The starting design was a nanobody modelled against a core-binding (CB) domain-containing protein. Its CDR3 ran alongside a strand near the target's N terminus, while CDR1, CDR2 and part of the framework rested against the neighbouring helices and loops.

Target sequence: METKKEKMSWQELLIVYLEFKQLRKQTIYNYQRYIEAFTRFFNRDFTDINSINHKTVSNFRGHILEVRQCKNVTWNSYCRHFKALMGFGIEHGLVIQKKIHLIRC

Starting nanobody: EVQLVESGGGLVQPGGSLTLSCAASGSISNFNLMAWYRQAPGKKRELVAGIYRSDNTQYMDSVKGRFTISRDNAKNSVYLQMNSLRAEDTAVYYCAAYVGEDEYYIYWGQGTLVTVSS

Folding the sequences together gives this model.
Amino acid sequence: METKKEKMSWQELLIVYLEFKQLRKQTIYNYQRYIEAFTRFFNRDFTDINSINHKTVSNFRGHILEVRQCKNVTWNSYCRHFKALMGFGIEHGLVIQKKIHLIRC
Amino acid sequence: EVQLVESGGGLVQPGGSLTLSCAASGSISNFNLMAWYRQAPGKKRELVAGIYRSDNTQYMDSVKGRFTISRDNAKNSVYLQMNSLRAEDTAVYYCAAYVGEDEYYIYWGQGTLVTVSS
Repeated sequence: METKKEKMSWQELLIVYLEFKQLRKQTIYNYQRYIEAFTRFFNRDFTDINSINHKTVSNFRGHILEVRQCKNVTWNSYCRHFKALMGFGIEHGLVIQKKIHLIRC
Repeated sequence: EVQLVESGGGLVQPGGSLTLSCAASGSISNFNLMAWYRQAPGKKRELVAGIYRSDNTQYMDSVKGRFTISRDNAKNSVYLQMNSLRAEDTAVYYCAAYVGEDEYYIYWGQGTLVTVSS
């Protein structure tokens, strides 16, 4: 029997986060929607959380603001959710701390 | 290289108990999170319980008070004590380990079947 090995993904971090936190249903829905939009923009498969960088964040910001023509308050909401999720991951050793500075609102 | 071996699954009647074990091929004190997941046929995999390096634990709502996750670092093992079993607990149970230094990985065991039936 062989153990399967997978890279840590945003979707797996979200699963752990949502089961660990007691959030209201609307907040859970927002997390799911925002992470789904992020992962769909870059890849149909789960995105490796360790591959995030300035270019990926800048490209996603441009997609939200210019292609989808969302307002800055919407982008700030995305940022707040990503920072909370990243902060949880860093606190529990699921995400490398040096990555949190890439998310700017 | 991390290897995970689950055991303890089986057939049990409603109201019964089982203890699942997951033996790891490395020091589990270096693992950031060890967790049990389950998946019933045609359903999404769901997180049942987790235990962090800090010994903090987490449970899904439907198993709180019935299931207990624990670990024994000396035996490199994680356990899931399942009491008051119900038909809806029937699933394949998977052990997972979250490990990271330079990059972060999830290791999945092969699973152990738990069937709760009259």

All structures and outcomes were computed rather than measured, with each change judged from its predicted interface. Numbering is sequential along each chain, not by an antibody scheme, and residues belong to the nanobody unless marked as the target's.

Y104, I106 and W108 formed backbone hydrogen bonds with target M8, E6 and K4, respectively. Y37 and Y98 hydrogen-bonded to target E12, and in CDR2, Y52 lay against target H92.

The first round made the change Q58D in CDR2, where the glutamine rested on target F20. The variant far outperformed the start in predicted binding and became the current lead. The aspartate kept that contact, while Y52 gained target F88 and M60 gained target E19. A shorter side chain may have let this face settle against the helices, though the contacts hardly explain so large a gain.

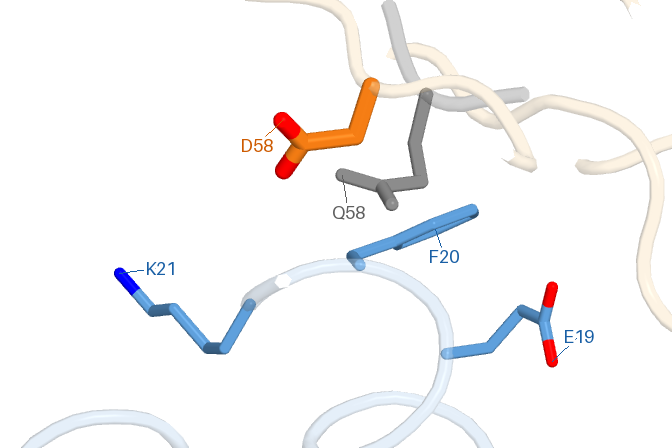
Q58D beside target E19, F20 and K21, with the old side chain gray, the new one orange and target residues blue. Throughout, dashed lines are the polar contacts of just the one model drawn; a bond that most other predictions lack is treated as absent in the text.

Round two introduced I106N in CDR3, replacing an isoleucine that lay against target E6, M8 and E12. With this change, binding was expected to be severely compromised, and it was dropped. The variant could not be placed on the target with confidence. A polar amide probably suited the nonpolar surface of target M8 poorly.

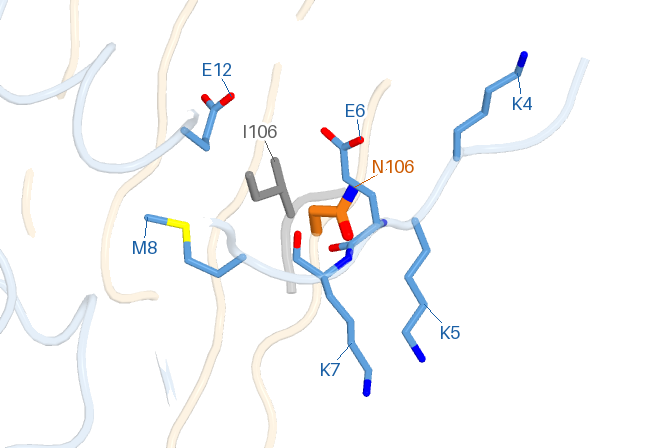
I106N laid onto the earlier design's pose, beside target K4 to M8 and E12.

Round three combined Y52S and Y104I. Y52 had touched target F88 and H92, while Y104 covered target M8 and G93 to I96 and hydrogen-bonded to the target's G93 backbone. Against the current lead, the variant ranked lower for predicted binding and was set aside. S52 only grazed target H92, and I104 retained just target M8 and L94. Lost packing at either site could have been responsible.

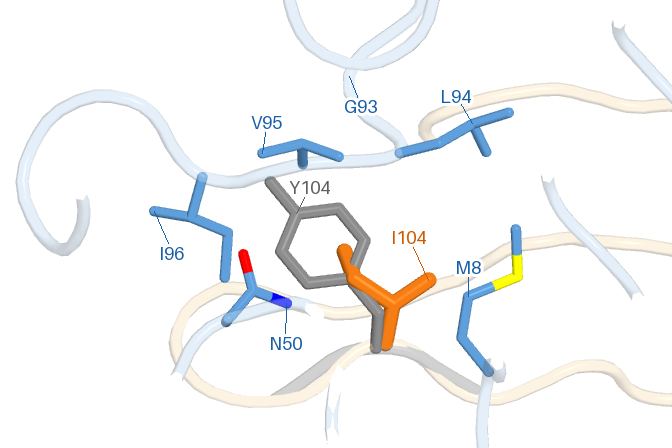
Y104I with target M8, N50 and G93 to I96.

Round four changed the same two tyrosines through Y52F and Y104V. With these introduced, the complex was predicted to be tighter, and the variant became the current lead. F52 reached target F20 as well as F88 and H92, while V104 kept its backbone bond and touched target M8, L94 and I96. Phenylalanine plausibly suited that aromatic cluster, although neither change was tested alone.

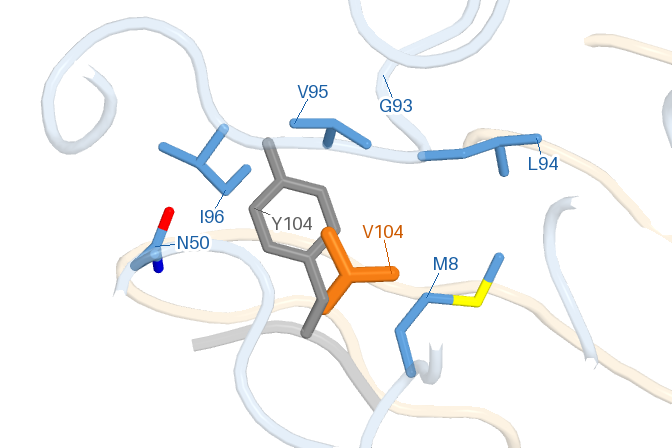
Y104V with target M8, N50 and G93 to I96.

Round five paired F52T, at the aromatic cluster, with Y98F in CDR3, where the tyrosine touched target M8, V16 and L94 and hydrogen-bonded to target E12. The nanobody bearing both was predicted to engage the target less tightly than the current lead and was not kept. T52 no longer reached target F88, and F98 kept its packing but lacked the hydroxyl for the hydrogen bond. Either loss might have mattered.

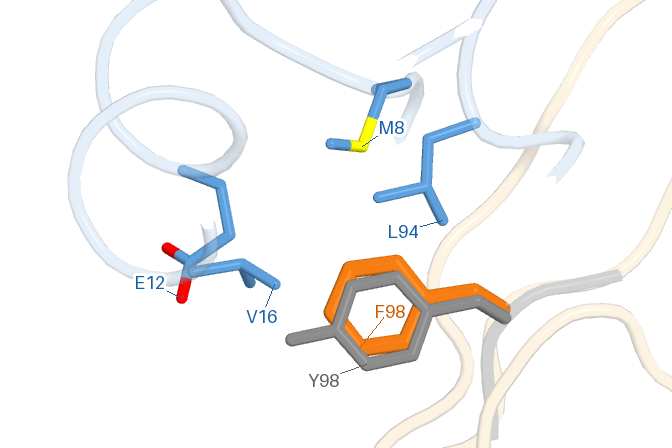
Y98F among target M8, E12, V16 and L94.

Round six repeated Y98F, now with Y107I at a CDR3 tyrosine lying across target T3 and K5. Following these changes, predicted binding was about as strong as before, and the current lead stayed. F98 again lost its bond to target E12, and I107 only brushed target T3 to K5, while small contacts appeared elsewhere, including Y37 packing against target E12. The hydroxyl thus seemed dispensable, making F52T the likelier liability in round five.

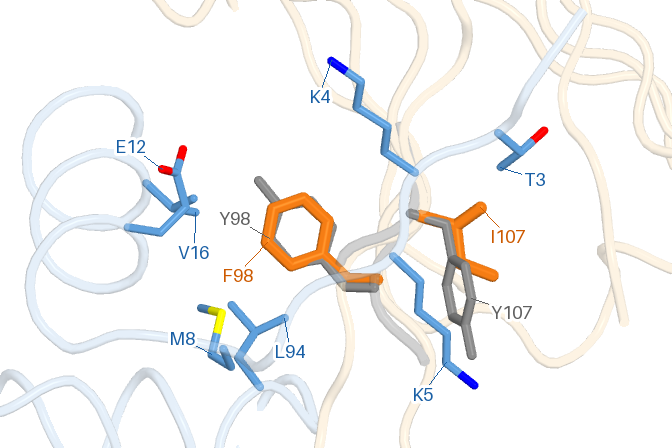
Y98F and Y107I with target T3 to K5, M8, E12, V16 and L94.

Round seven brought D58F and G100P. D58 had rested on target F20, and G100 in CDR3 scarcely met target I96. The pair outperformed the current lead in the prediction, and both changes were carried forward. F58 spread across target V16, E19 and F20, P100 made no lasting contact, and E101 gained a salt bridge to target K5. Broader coverage of the helix, a loop stiffened by proline, or both could have helped.

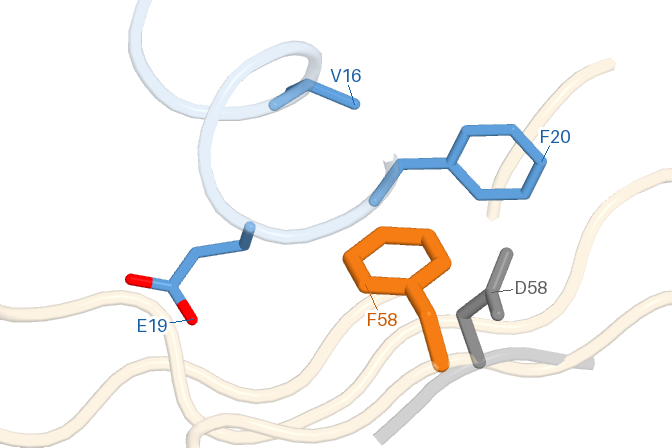
D58F against target V16, E19 and F20.

Round eight tested N32Q and V104W. N32 in CDR1 had hydrogen-bonded to the backbone of target G93, and V104 now touched target M8, L94 and V95. The modelling indicated that these changes would badly compromise binding, and neither was kept. Q32 lost the hydrogen bond, W104 added target I49 and I96, and E101 and Y107 lost their polar links to target K5. The longer amide may have missed its partner, or the bulky indole may have displaced CDR3.

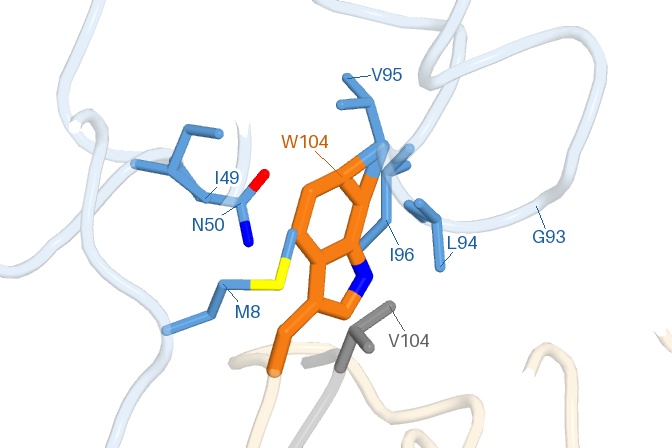
V104W with target M8, I49, N50 and G93 to I96.

Round nine joined D55G, at a CDR2 position without stable target contact, to E101D, at the glutamate paired with target K5. Compared with the current lead, the variant ranked about equally for predicted binding and was not adopted. G55 also made no stable contact, and D101 lost the salt bridge and merely skimmed target I96.

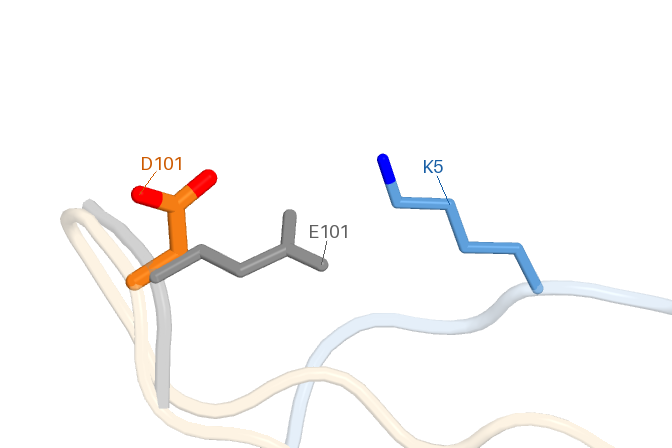
E101D near target K5.

Round ten made E101D alone, again shortening the partner of target K5. The modelled complex was about as tight as before, leaving the current lead in place. The salt bridge disappeared once more, suggesting that it contributed little, as is common for ion pairs exposed to water.

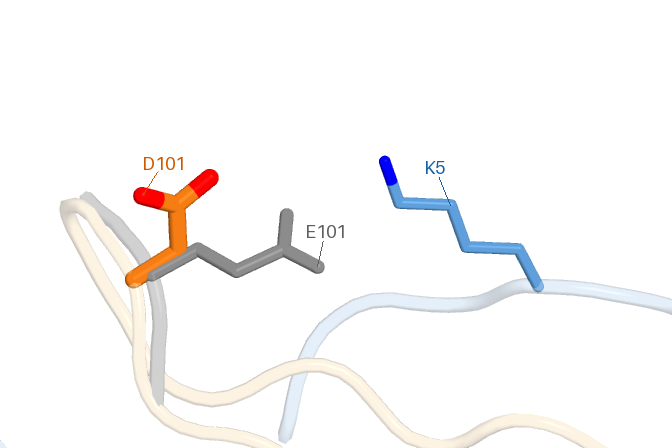
E101D as a single change, near target K5.

Round eleven combined E101L, at the same salt bridge, with I106N, where the isoleucine touched target M8 and E12. This nanobody was predicted to engage the target far less tightly than the current lead and was discarded. L101 found no steady partner, while N106 kept its backbone bond to target E6 but lost its side-chain packing. Given round two, I106N was probably the main cause.

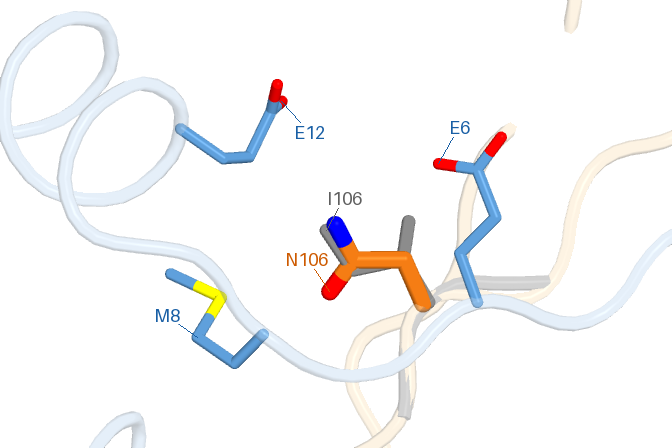
I106N beside target E6, M8 and E12.

Round twelve made F58M and Y59T in CDR2. F58 had covered target V16, E19 and F20, whereas Y59 only grazed target E19 and Q22. Afterwards, the nanobody was expected to bind about as strongly as before, and the current lead was retained. M58 covered the same residues and T59 stayed peripheral, suggesting that a flexible nonpolar chain could stand in for the ring at 58.

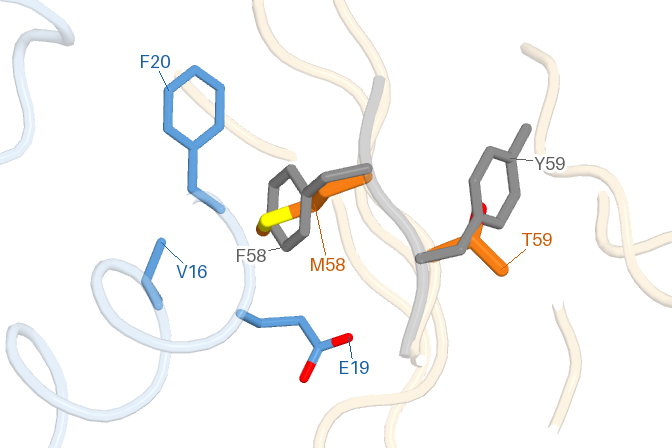
F58M and Y59T with target V16, E19 and F20.

Round thirteen introduced L33Y in CDR1, where the leucine sat against target V16 and L94. The variant underperformed the current lead in predicted binding and was dropped. Y33 touched the same residues, but R45 lost its salt bridge to target E12, and Y98 exchanged packing on target V16 for target E12. The larger ring may have crowded its neighbours.

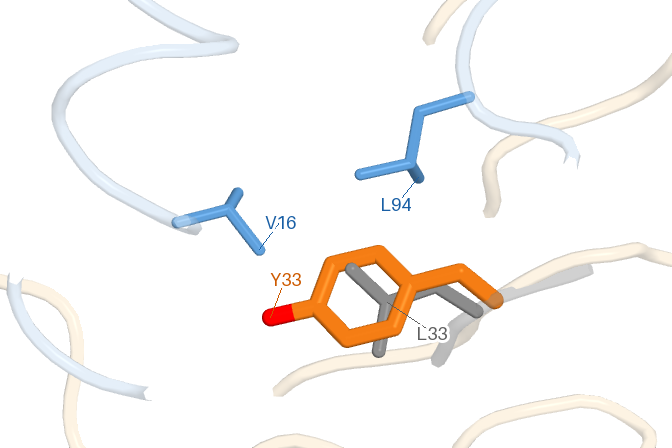
L33Y beside target V16 and L94.

Round fourteen paired I106H with Y107F. I106 had rested on target M8 and E12, and Y107 lay on target T3 and K5, hydrogen-bonding to the latter. The prediction was that these changes would impair binding, so the current lead stood. H106 lost target M8, F107 lost the hydrogen bond, and W108 lost its contacts with target E6. Since position 107 had seemed tolerant in round six, the more polar histidine was the likelier cause.

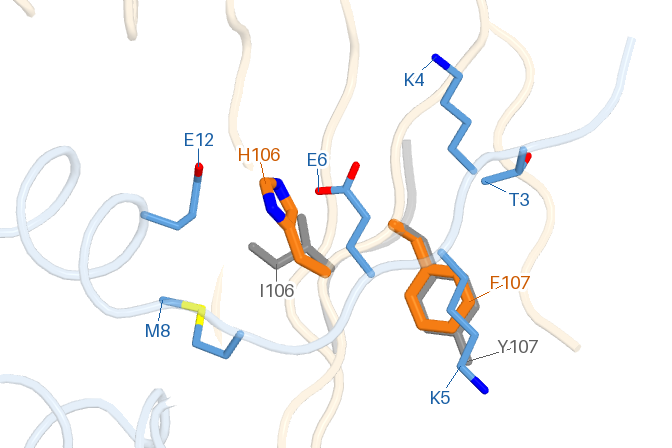
I106H and Y107F with target T3 to E6, M8 and E12.

Round fifteen combined F52L, facing target F20, F88 and H92, with I106D, facing target M8 and E12. The variant ranked far below the current lead for predicted binding and was rejected. No reliable arrangement of the complex emerged. A carboxylate beside the target's methionine and glutamate would probably be unfavorable, although losing the ring at 52 may have added to the cost.

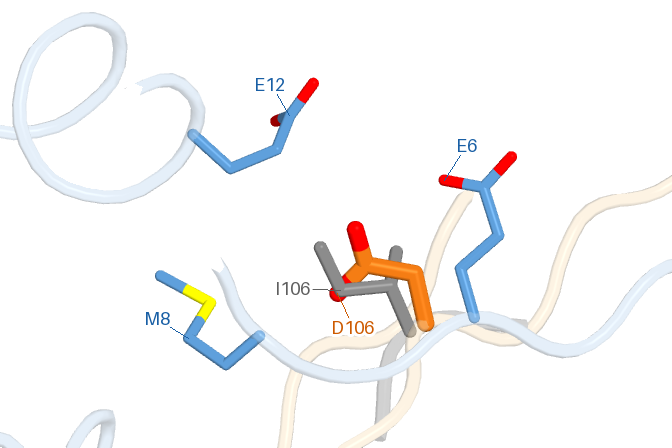
I106D laid onto the earlier design's pose, beside target E6, M8 and E12.

Round sixteen made Y98D and Y107F. Y98 had covered target M8, V16 and L94, and Y107 had touched target T3 and K5. With both introduced, the complex was predicted to be weaker, and neither was kept. D98 retained only target L94, and F107 again packed without its hydrogen bond. Replacing a ring with a short, charged group on a nonpolar patch was the more plausible cause.

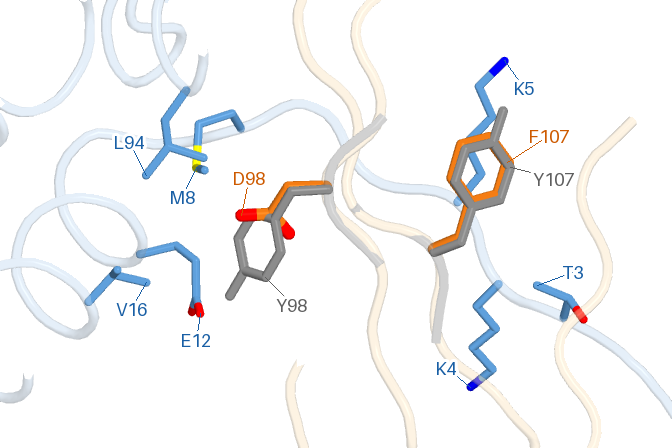
Y98D and Y107F with target T3 to K5, M8, E12, V16 and L94.

The best design overall came from round seven. It carried Y52F, Q58F, G100P and Y104V, had a confidently modelled interface, and ranked far above the start for predicted binding.

Final nanobody: EVQLVESGGGLVQPGGSLTLSCAASGSISNFNLMAWYRQAPGKKRELVAGIFRSDNTFYMDSVKGRFTISRDNAKNSVYLQMNSLRAEDTAVYYCAAYVPEDEVYIYWGQGTLVTVSS

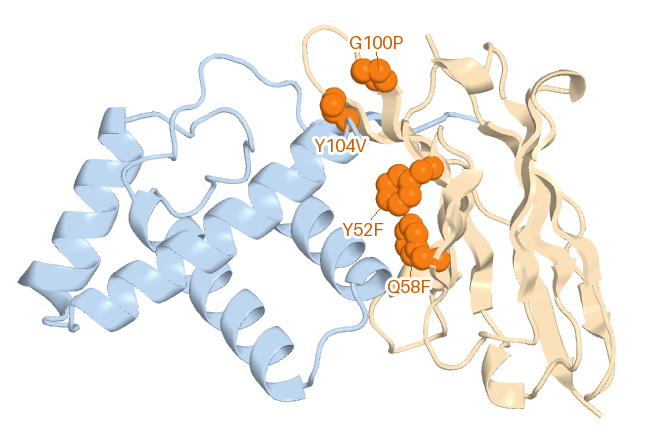
The whole final complex, with the target pale blue, the nanobody pale orange and side chains that differ from the start as orange spheres.

The predictions favored a binder that paired its CDR3 backbone with the target's K4 to M8 segment and covered the adjacent nonpolar surface. The clearest preference was for isoleucine at 106, against target M8. Leucine at 33 and an aromatic ring at 98 suited the patch around target V16 and L94. On the evidence of paired changes, the favored choices also included phenylalanine at 52 against target F20, F88 and H92, a compact valine at 104, and phenylalanine or methionine at 58, where aspartate alone had also far surpassed glutamine. Polar links from 101 and 107 to target K5 appeared optional. The predictions argued against polar or charged residues at 106 and tyrosine at 33 and, less certainly, against small polar residues at 52, aspartate at 98, and tryptophan at 104 combined with glutamine at 32.